Nanobody designs against a Bosea spartocytisi DUF6950 protein

A helical methionine lay at the middle of the site on the target, a DUF6950 domain-containing protein from Bosea spartocytisi, with nonpolar neighbours close by and charged residues on either side. The binder was a 112-residue nanobody, numbered sequentially rather than by an antibody scheme. All structures and outcomes here came from a predictive model, and none was measured at the bench.

Target sequence: MTLADYLRDGAARPFAWDACDCCSWACAWVMLRRGVDPSQPWRGRYRTARGAIRQIRRAGGDFLDVVSKAMAAAGLVETSEPQSGDVGLVQTPAGLALAIRTPLGWAAKAERGIAAAPFRCLRAWSV

Starting nanobody: EVQLVESGGGLVQAGGSLRLSCVASGIISGSHLLAWYRQPPGNERDWVATIFRSFTNEADSVKGRFTVSRDNAKNTLYLQMNSLEPEDTATYYCWDYKRNIWGQGTLVTVSS

Backbone model:
């Protein structure tokens, strides 16, 4: 399978917390590429944004720390030079989100599709 | 509560083939990401293959020999295992990403 096909699928599917939250889309890509799911500590336990945020707080801190810990526990290596298909925590107008590296920047799951832009990346992992 | 039940495991000689099935008690249509894992005796659980919609991927150690597929009408995930080697001996588990549930496992033993 290719990154382009995955992005096309993401662009066609509407965003829903109970099916695909702000982290689940990128984590499903990691699952497809590496067979690990970094979001297991919170995914499937909550169906709303409030539930997801509460789970992150219970996991011991802010979103960057929780994501970094989960990525490390899943065996994913941090990279300062992300390549297409790598995953990063990025700043979007809607807040922090997990996104997939593209040639033109970062693709993050949005309500009706994907938001693709050169978002500021806080940390990235090789996938 | 949805349950996953694996079947199709057994004893097979090296070079042989098996097809594993994982039947879900609930709907696993379209948007479900499903995966196969295996746990060799005395070892950690290893990823084998993932299927999500039309996307599939297999671990490098089994690529070209194992193929993941599914039949949404039957709520069933499959693993076709060809050219089996003794190193493929393990308990095989299926996993539903959305529900974060595992099956009970089916044992595959490959003799030389």
């Amino acid at each position: 399978m290719t990154l382009a096909d995955y992005l096309r699928d993401g662009a066609a599917r509407p965003f829903a917390w109970d099916a695909c939250d702000c982290c689940s889309w990128a984590c499903a890509w990691v699952m497809l590429r590496r067979g690990v799911d970094p979001s297991q500590p919170w995914r499937g336990r909550y169906r709303t944004a409030r539930g997801a945020i509460r789970q992150i707080r219970r996991a011991g801190g802010d979103f960057l720390d929780v994501v970094s810990k989960a990525m490390a526990a899943a065996g994913l290596v941090e990279t300062s030079e992300p390549q297409s298909g790598d995953v990063g925590l990025v700043q979007t107008p809607a807040g922090l989100a997990l996104a997939i590296r593209t040639p033109l920047g970062w693709a993050a799951k949005a309500e009706r599709g994907i938001a693709a832009a050169p978002f500021r990346c806080l940390r990235a992992w090789s996938v | 509560e949805v349950q996953l039940v694996e079947s199709g495991g057994g004893l097979v000689q090296a070079g042989g083939s098996l097809r594993l099935s994982c039947v879900a008690s609930g709907i696993i249509s379209g948007s479900h990401l499903l995966a196969w894992y295996r746990q060799p005796p005395g070892n950690e659980r290893d990823w084998v293959a993932t299927i999500f919609r039309s996307f599939t991927n297999e671990a490098d150690s089994v690529k070209g020999r194992f193929t993941v597929s599914r039949d949404n009408a039957k709520n069933t995930l499959y693993l076709q295992m060809n050219s089996l080697e003794p190193e493929d001996t393990a308990t095989y588990y299926c996993w539903d990403y959305k529900r974060n549930i595992w099956g009970q496992g089916t044992l595959v033993t490959v003799s030389s």

Initially, binder L33, Y37, T50 and W95 surrounded that methionine, target M31. In CDR2, F52 and F55 covered target Y6 and L32, while R53 paired with target D9. Every replacement below was in the binder, and each design was built on and compared with the reference, the best design up to that point, beginning with the starting nanobody.

A35->I with N57->D was predicted to weaken binding greatly. A35 in CDR1 had grazed target M31, and N57 in CDR2 had hydrogen-bonded to the target's L32 backbone. Aspartate cannot donate such a bond, but no reliable pose emerged to test that explanation.

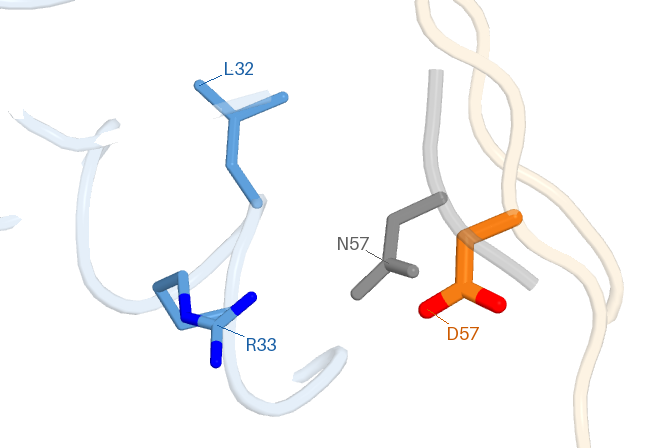
N57->D beside target L32 and R33, with the old side chain gray, the new one orange and target residues blue. These views use one predicted model apiece and draw its polar contacts as dashes; some don't hold up in repeat predictions, and the text doesn't count them.

T50->H with F52->L gave a far poorer predicted binder, again without a dependable pose. T50 had hydrogen-bonded to the backbone of target M31, and F52 had rested on target Y6 and L32. A ring may have been too bulky at position 50.

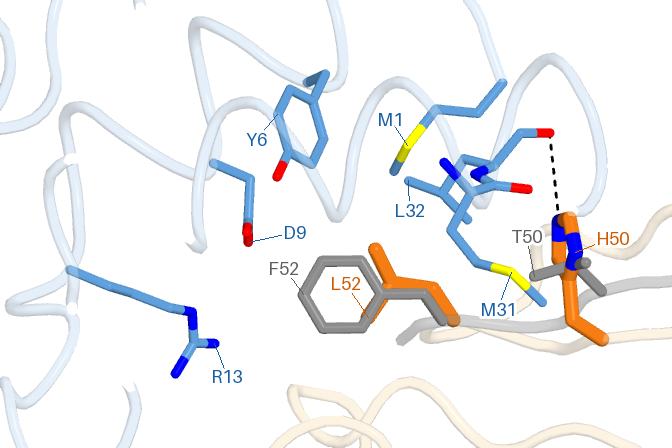
F52->L and T50->H with target Y6, M31 and L32.

With T50->A and Y97->R, predicted affinity rose. In CDR3, Y97 had lain against target D37 and R43. Arginine formed a salt bridge with D37, hydrogen-bonded to target S24 and S39 and reached A28, despite the like charge of R43 nearby. Alanine gave up the bond to target M31, so arginine was the likelier source of the gain. This design became the reference.

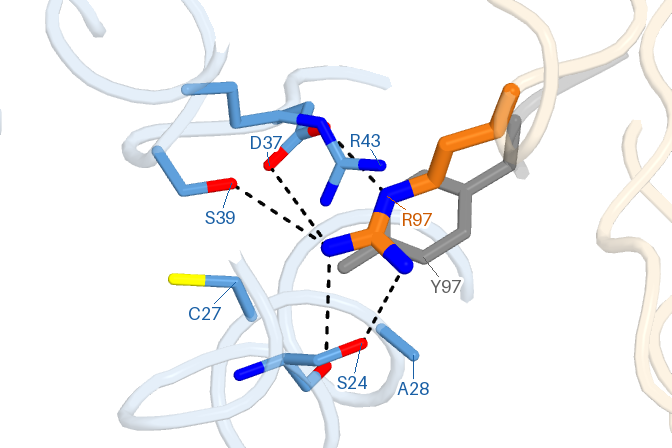
Y97->R among target S24, A28, D37, S39 and R43.

The modelled interface deteriorated with F55->H, T56->S and R97->T. Histidine gained a hydrogen bond to target D9 but left D5, and position 56 stayed peripheral. Threonine, short and neutral, lost arginine's salt bridge and hydrogen bonds, a plausible cost.

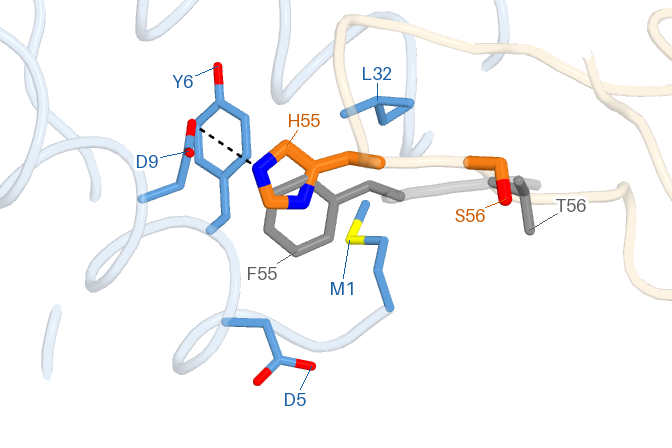
F55->H and T56->S near target M1, D5, Y6, D9 and L32.

A50->T, F55->L and T56->S were together predicted to strengthen binding. Threonine restored the bond to the target's M31 backbone and the packing on M31 and L32. Leucine covered the same target residues as phenylalanine (M1, D5, Y6, D9 and L32), while serine made only light contact. Framework W47 also gained target L32 and R33. No single replacement could be credited, and all three entered the new reference alongside R97.

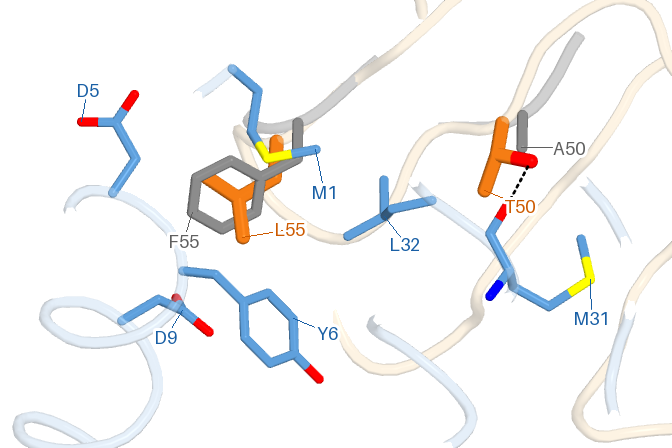
F55->L and A50->T with target M1, Y6, D9, M31 and L32.

Predicted affinity fell steeply with L55->I and R97->Q. The pose shifted, leaving isoleucine with only a glancing contact on target L32. Glutamine, lacking the charge to pair with target D37, turned up beside target Y6 and F15.

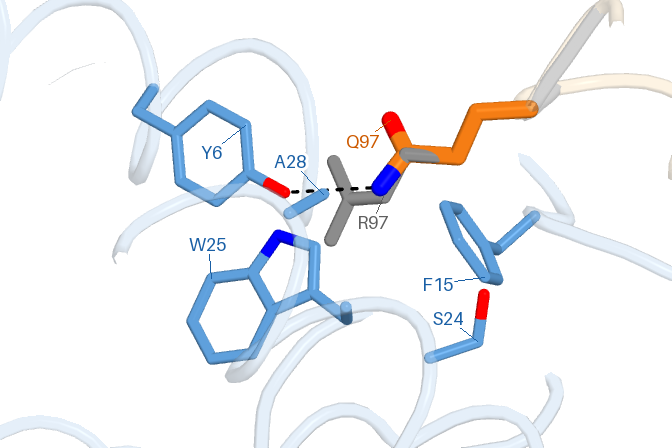
R97->Q with target Y6, F15 and S24, the old binder overlaid on the new pose.

R53->H, N57->G and K98->N left predicted affinity about level, and the reference stayed. The salt bridge from position 53 to target D9 disappeared, as did the bond from position 57 to target L32 and a faint CDR3 contact from K98 to target R43. A new backbone bond between binder S56 and target M1 may have compensated.

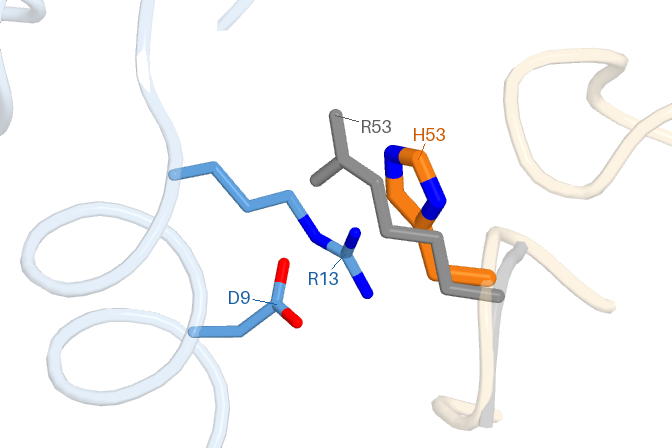
R53->H beside target D9 and R13.

L55->F, S56->N and N57->F made a much poorer predicted binder. In a different pose, F57 occupied the target patch of M1, Y6, D9 and L32, F55 moved toward target W25 and A28, and N56 brushed D9 and R13. Phenylalanine had served at 55 before, so the neighbouring replacements were the stronger suspects.

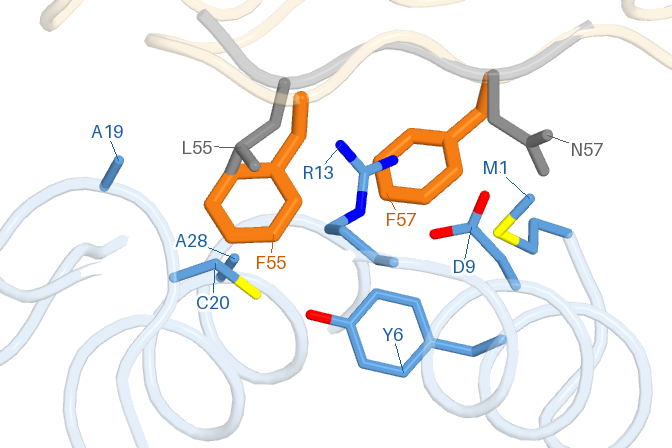
L55->F and N57->F with target Y6, D9, R13 and A28, the old binder overlaid on the new pose.

T50->S with R97->K was predicted to weaken binding sharply, although both were chemically conservative. Serine lost threonine's packing and hydrogen bond at target M31. Lysine kept target D37 and S39 but no longer reached S24 or A28. The pairing left the cause unresolved.

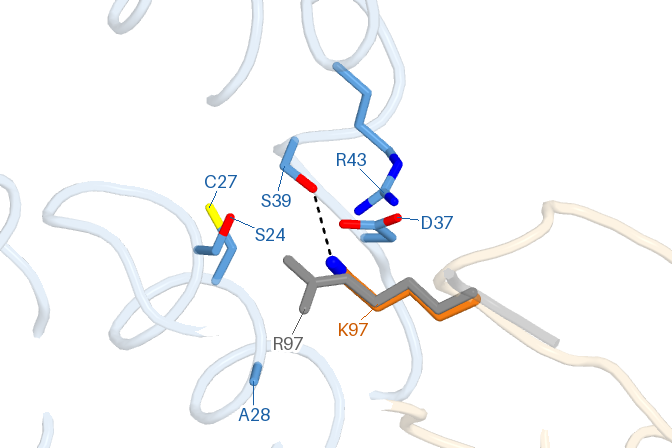
R97->K among target S24, A28, D37 and S39.

With L33->A, T50->V and R97->I, the modelled interface deteriorated badly and the pose moved. Alanine lost target A28, valine had no hydroxyl to offer the M31 backbone, and isoleucine traded arginine's polar network for packing on M31. Nonpolar contact apparently could not make up for those losses.

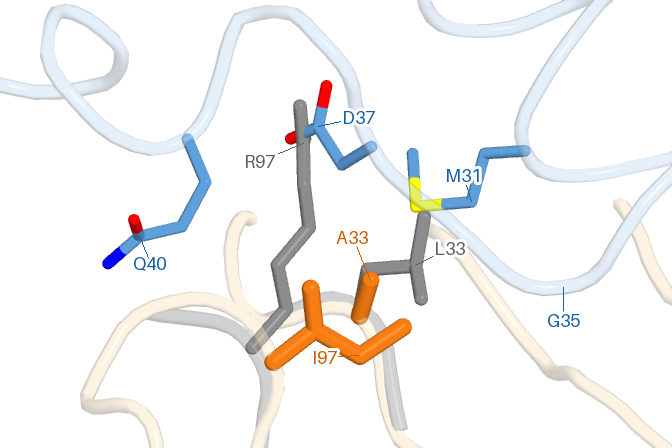
R97->I and L33->A near target M31, D37 and Q40, the old binder overlaid on the new pose.

A35->L, F52->L and R53->F produced a comparable predicted binder and were not kept. L35 now packed against target M31 and G35, perhaps offsetting the move of L52 from target Y6, A28 and L32 to W17. F53 lay against target R13 without the D9 salt bridge. Leucine at 52 was thus tolerable in this company, adding suspicion to the earlier histidine at 50.

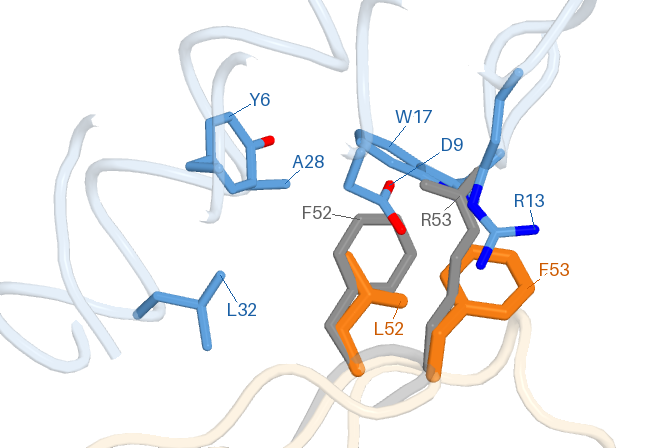
F52->L and R53->F with target Y6, D9, R13, W17 and L32.

Predicted affinity dropped a long way with L33->I, F52->W and S56->A. Isoleucine kept target A28 but lost M31, tryptophan exchanged A28 for D9, and alanine made no lasting contact. Binder T50 also lost its bond to M31, and W47 came off target L32 and R33, suggesting a disturbed fit along the helix.

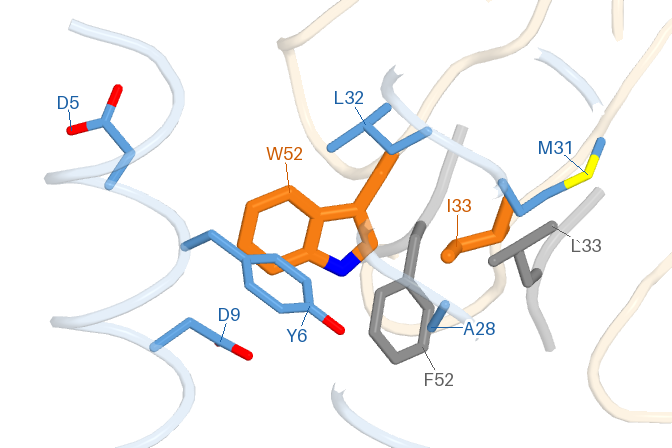
F52->W and L33->I with target Y6, D9, A28, M31 and L32.

L33->T, S56->H and W95->E yielded a far poorer predicted binder that could not be placed with confidence. S56 had been marginal, but L33 and the CDR3 residue W95 had both packed on target M31. Polar side chains probably made poor partners for that methionine.

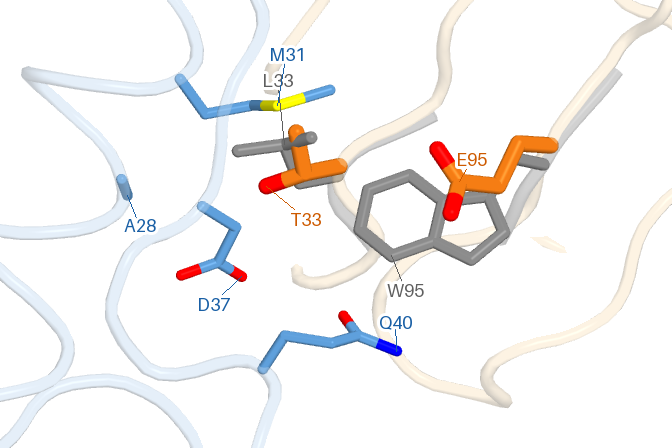
L33->T and W95->E around target A28, M31 and D37.

F52->R, S56->F and R97->E were predicted to weaken binding severely, and no credible pose was found. In the reference's geometry, arginine would have brought charge to target Y6 and L32, phenylalanine would have added bulk near M1, and glutamate would have faced the like-charged D37.

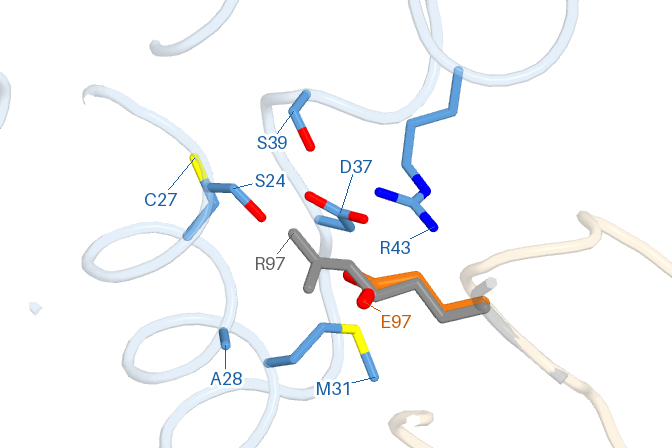
R97->E with target S24, D37, S39 and R43, the variant overlaid on the earlier design's pose.

Predicted affinity also fell heavily with L33->K, S56->A and W95->L. The model settled on no pose, so the new contacts were unknown. A charge beside target A28 and M31, together with less cover for M31 from position 95, was a possible cause.

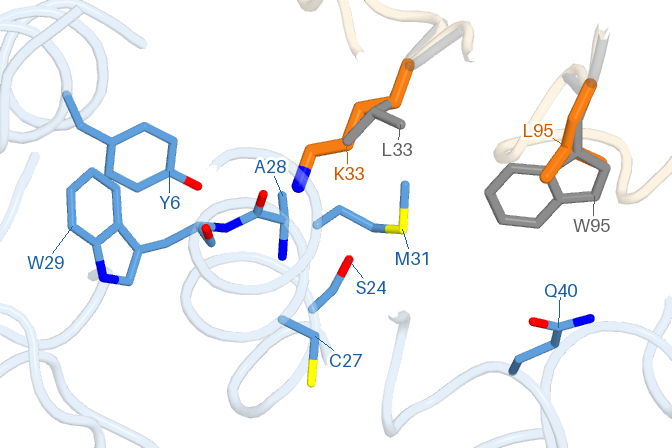
L33->K and W95->L near target A28 and M31, the variant overlaid on the earlier design's pose.

T50->Y, R53->Y and L55->R gave a much poorer predicted binder with an uncertain placement. Other replacements of R53 had been tolerated, so likelier problems were a large ring where threonine had fitted against target M31 and L32, or a charge where leucine had covered target Y6 and L32.

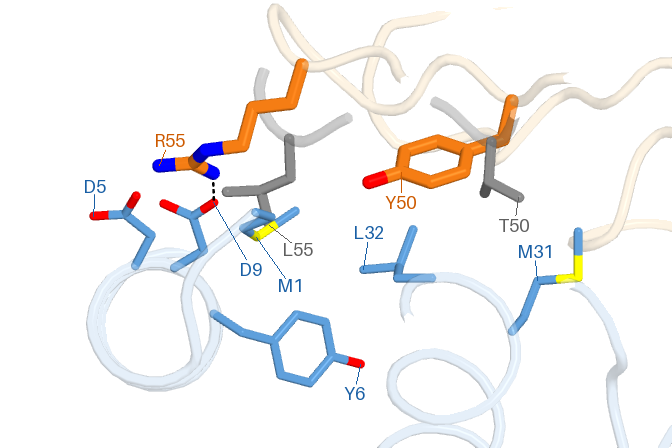
L55->R and T50->Y with target Y6, D9, M31 and L32.

The modelled interface deteriorated with L33->H and W95->Y. Histidine still met target A28 and M31, and tyrosine still met M31, so their own contacts did not explain the decline. Elsewhere, binder W47, F52 and L55 lost target L32, A28 and M1, respectively.

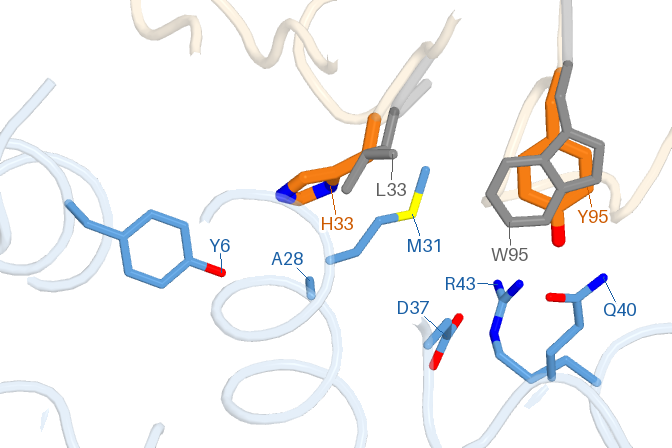
L33->H and W95->Y around target A28, M31 and Q40.

L33->I with K98->P was predicted to weaken binding substantially. Proline, like lysine, only brushed target R43. As in the other design with I33, position 33 lost target M31, binder T50 lost its hydrogen bond, and W47 left target L32 and R33. The repetition implicated isoleucine's branching close to the backbone, though proline could also have strained CDR3.

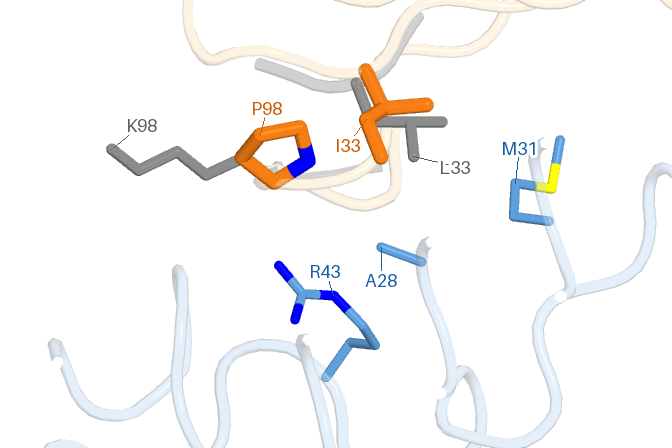
L33->I and K98->P with target A28, M31 and R43.

R53->G, W95->F and R97->K left predicted binding essentially unchanged and were not adopted. Glycine gave up the salt bridge to target D9, phenylalanine packed on target M31 and R43, and lysine retained the salt bridge to D37. Lysine was therefore workable here, which suggested that serine at 50 had contributed to the earlier loss with K97.

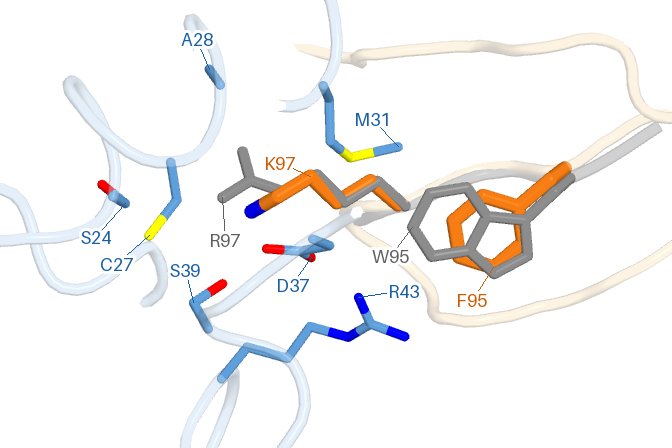
R97->K and W95->F with target M31, D37 and R43.

The best design overall was the reference carrying F55->L, T56->S and Y97->R relative to the start, with threonine back at 50. It was a far better predicted binder than the starting nanobody, and its interface was modelled with confidence.

Final nanobody: EVQLVESGGGLVQAGGSLRLSCVASGIISGSHLLAWYRQPPGNERDWVATIFRSLSNEADSVKGRFTVSRDNAKNTLYLQMNSLEPEDTATYYCWDRKRNIWGQGTLVTVSS

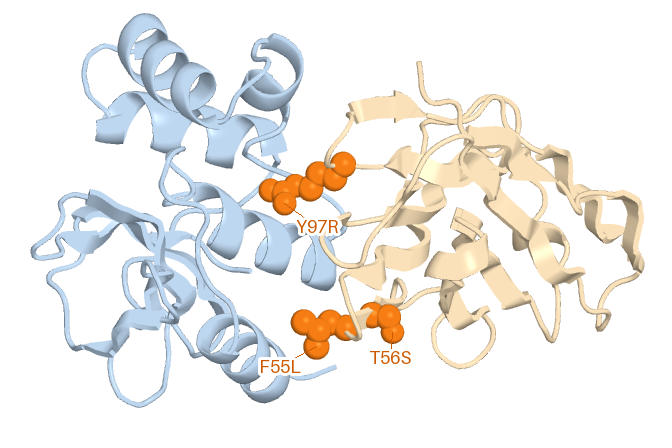
The whole final complex, with the target pale blue, the binder pale orange and side chains that differ from the start as orange spheres.

The predictions favored close nonpolar cover of target A28, M31 and L32, supported by framework W47 and a hydrogen bond from binder Y37 to the target's G35 backbone. On the binder, that meant leucine at 33, tryptophan or perhaps phenylalanine at 95, and threonine at 50, although alanine there appeared in one improved design. Leucine or phenylalanine at 55 and phenylalanine at 52 suited the patch around target Y6. Position 97 favored a long positive side chain facing target D37, with arginine making the richest contacts. Binder R53 and its salt bridge appeared dispensable.

The predictions argued against rings at 50, charges at 33, 52, 55 or 95, and neutral or acidic replacements of R97. Every design that replaced L33 fared worse, even with isoleucine. Because replacements always came in groups, these preferences remained inferences from combinations.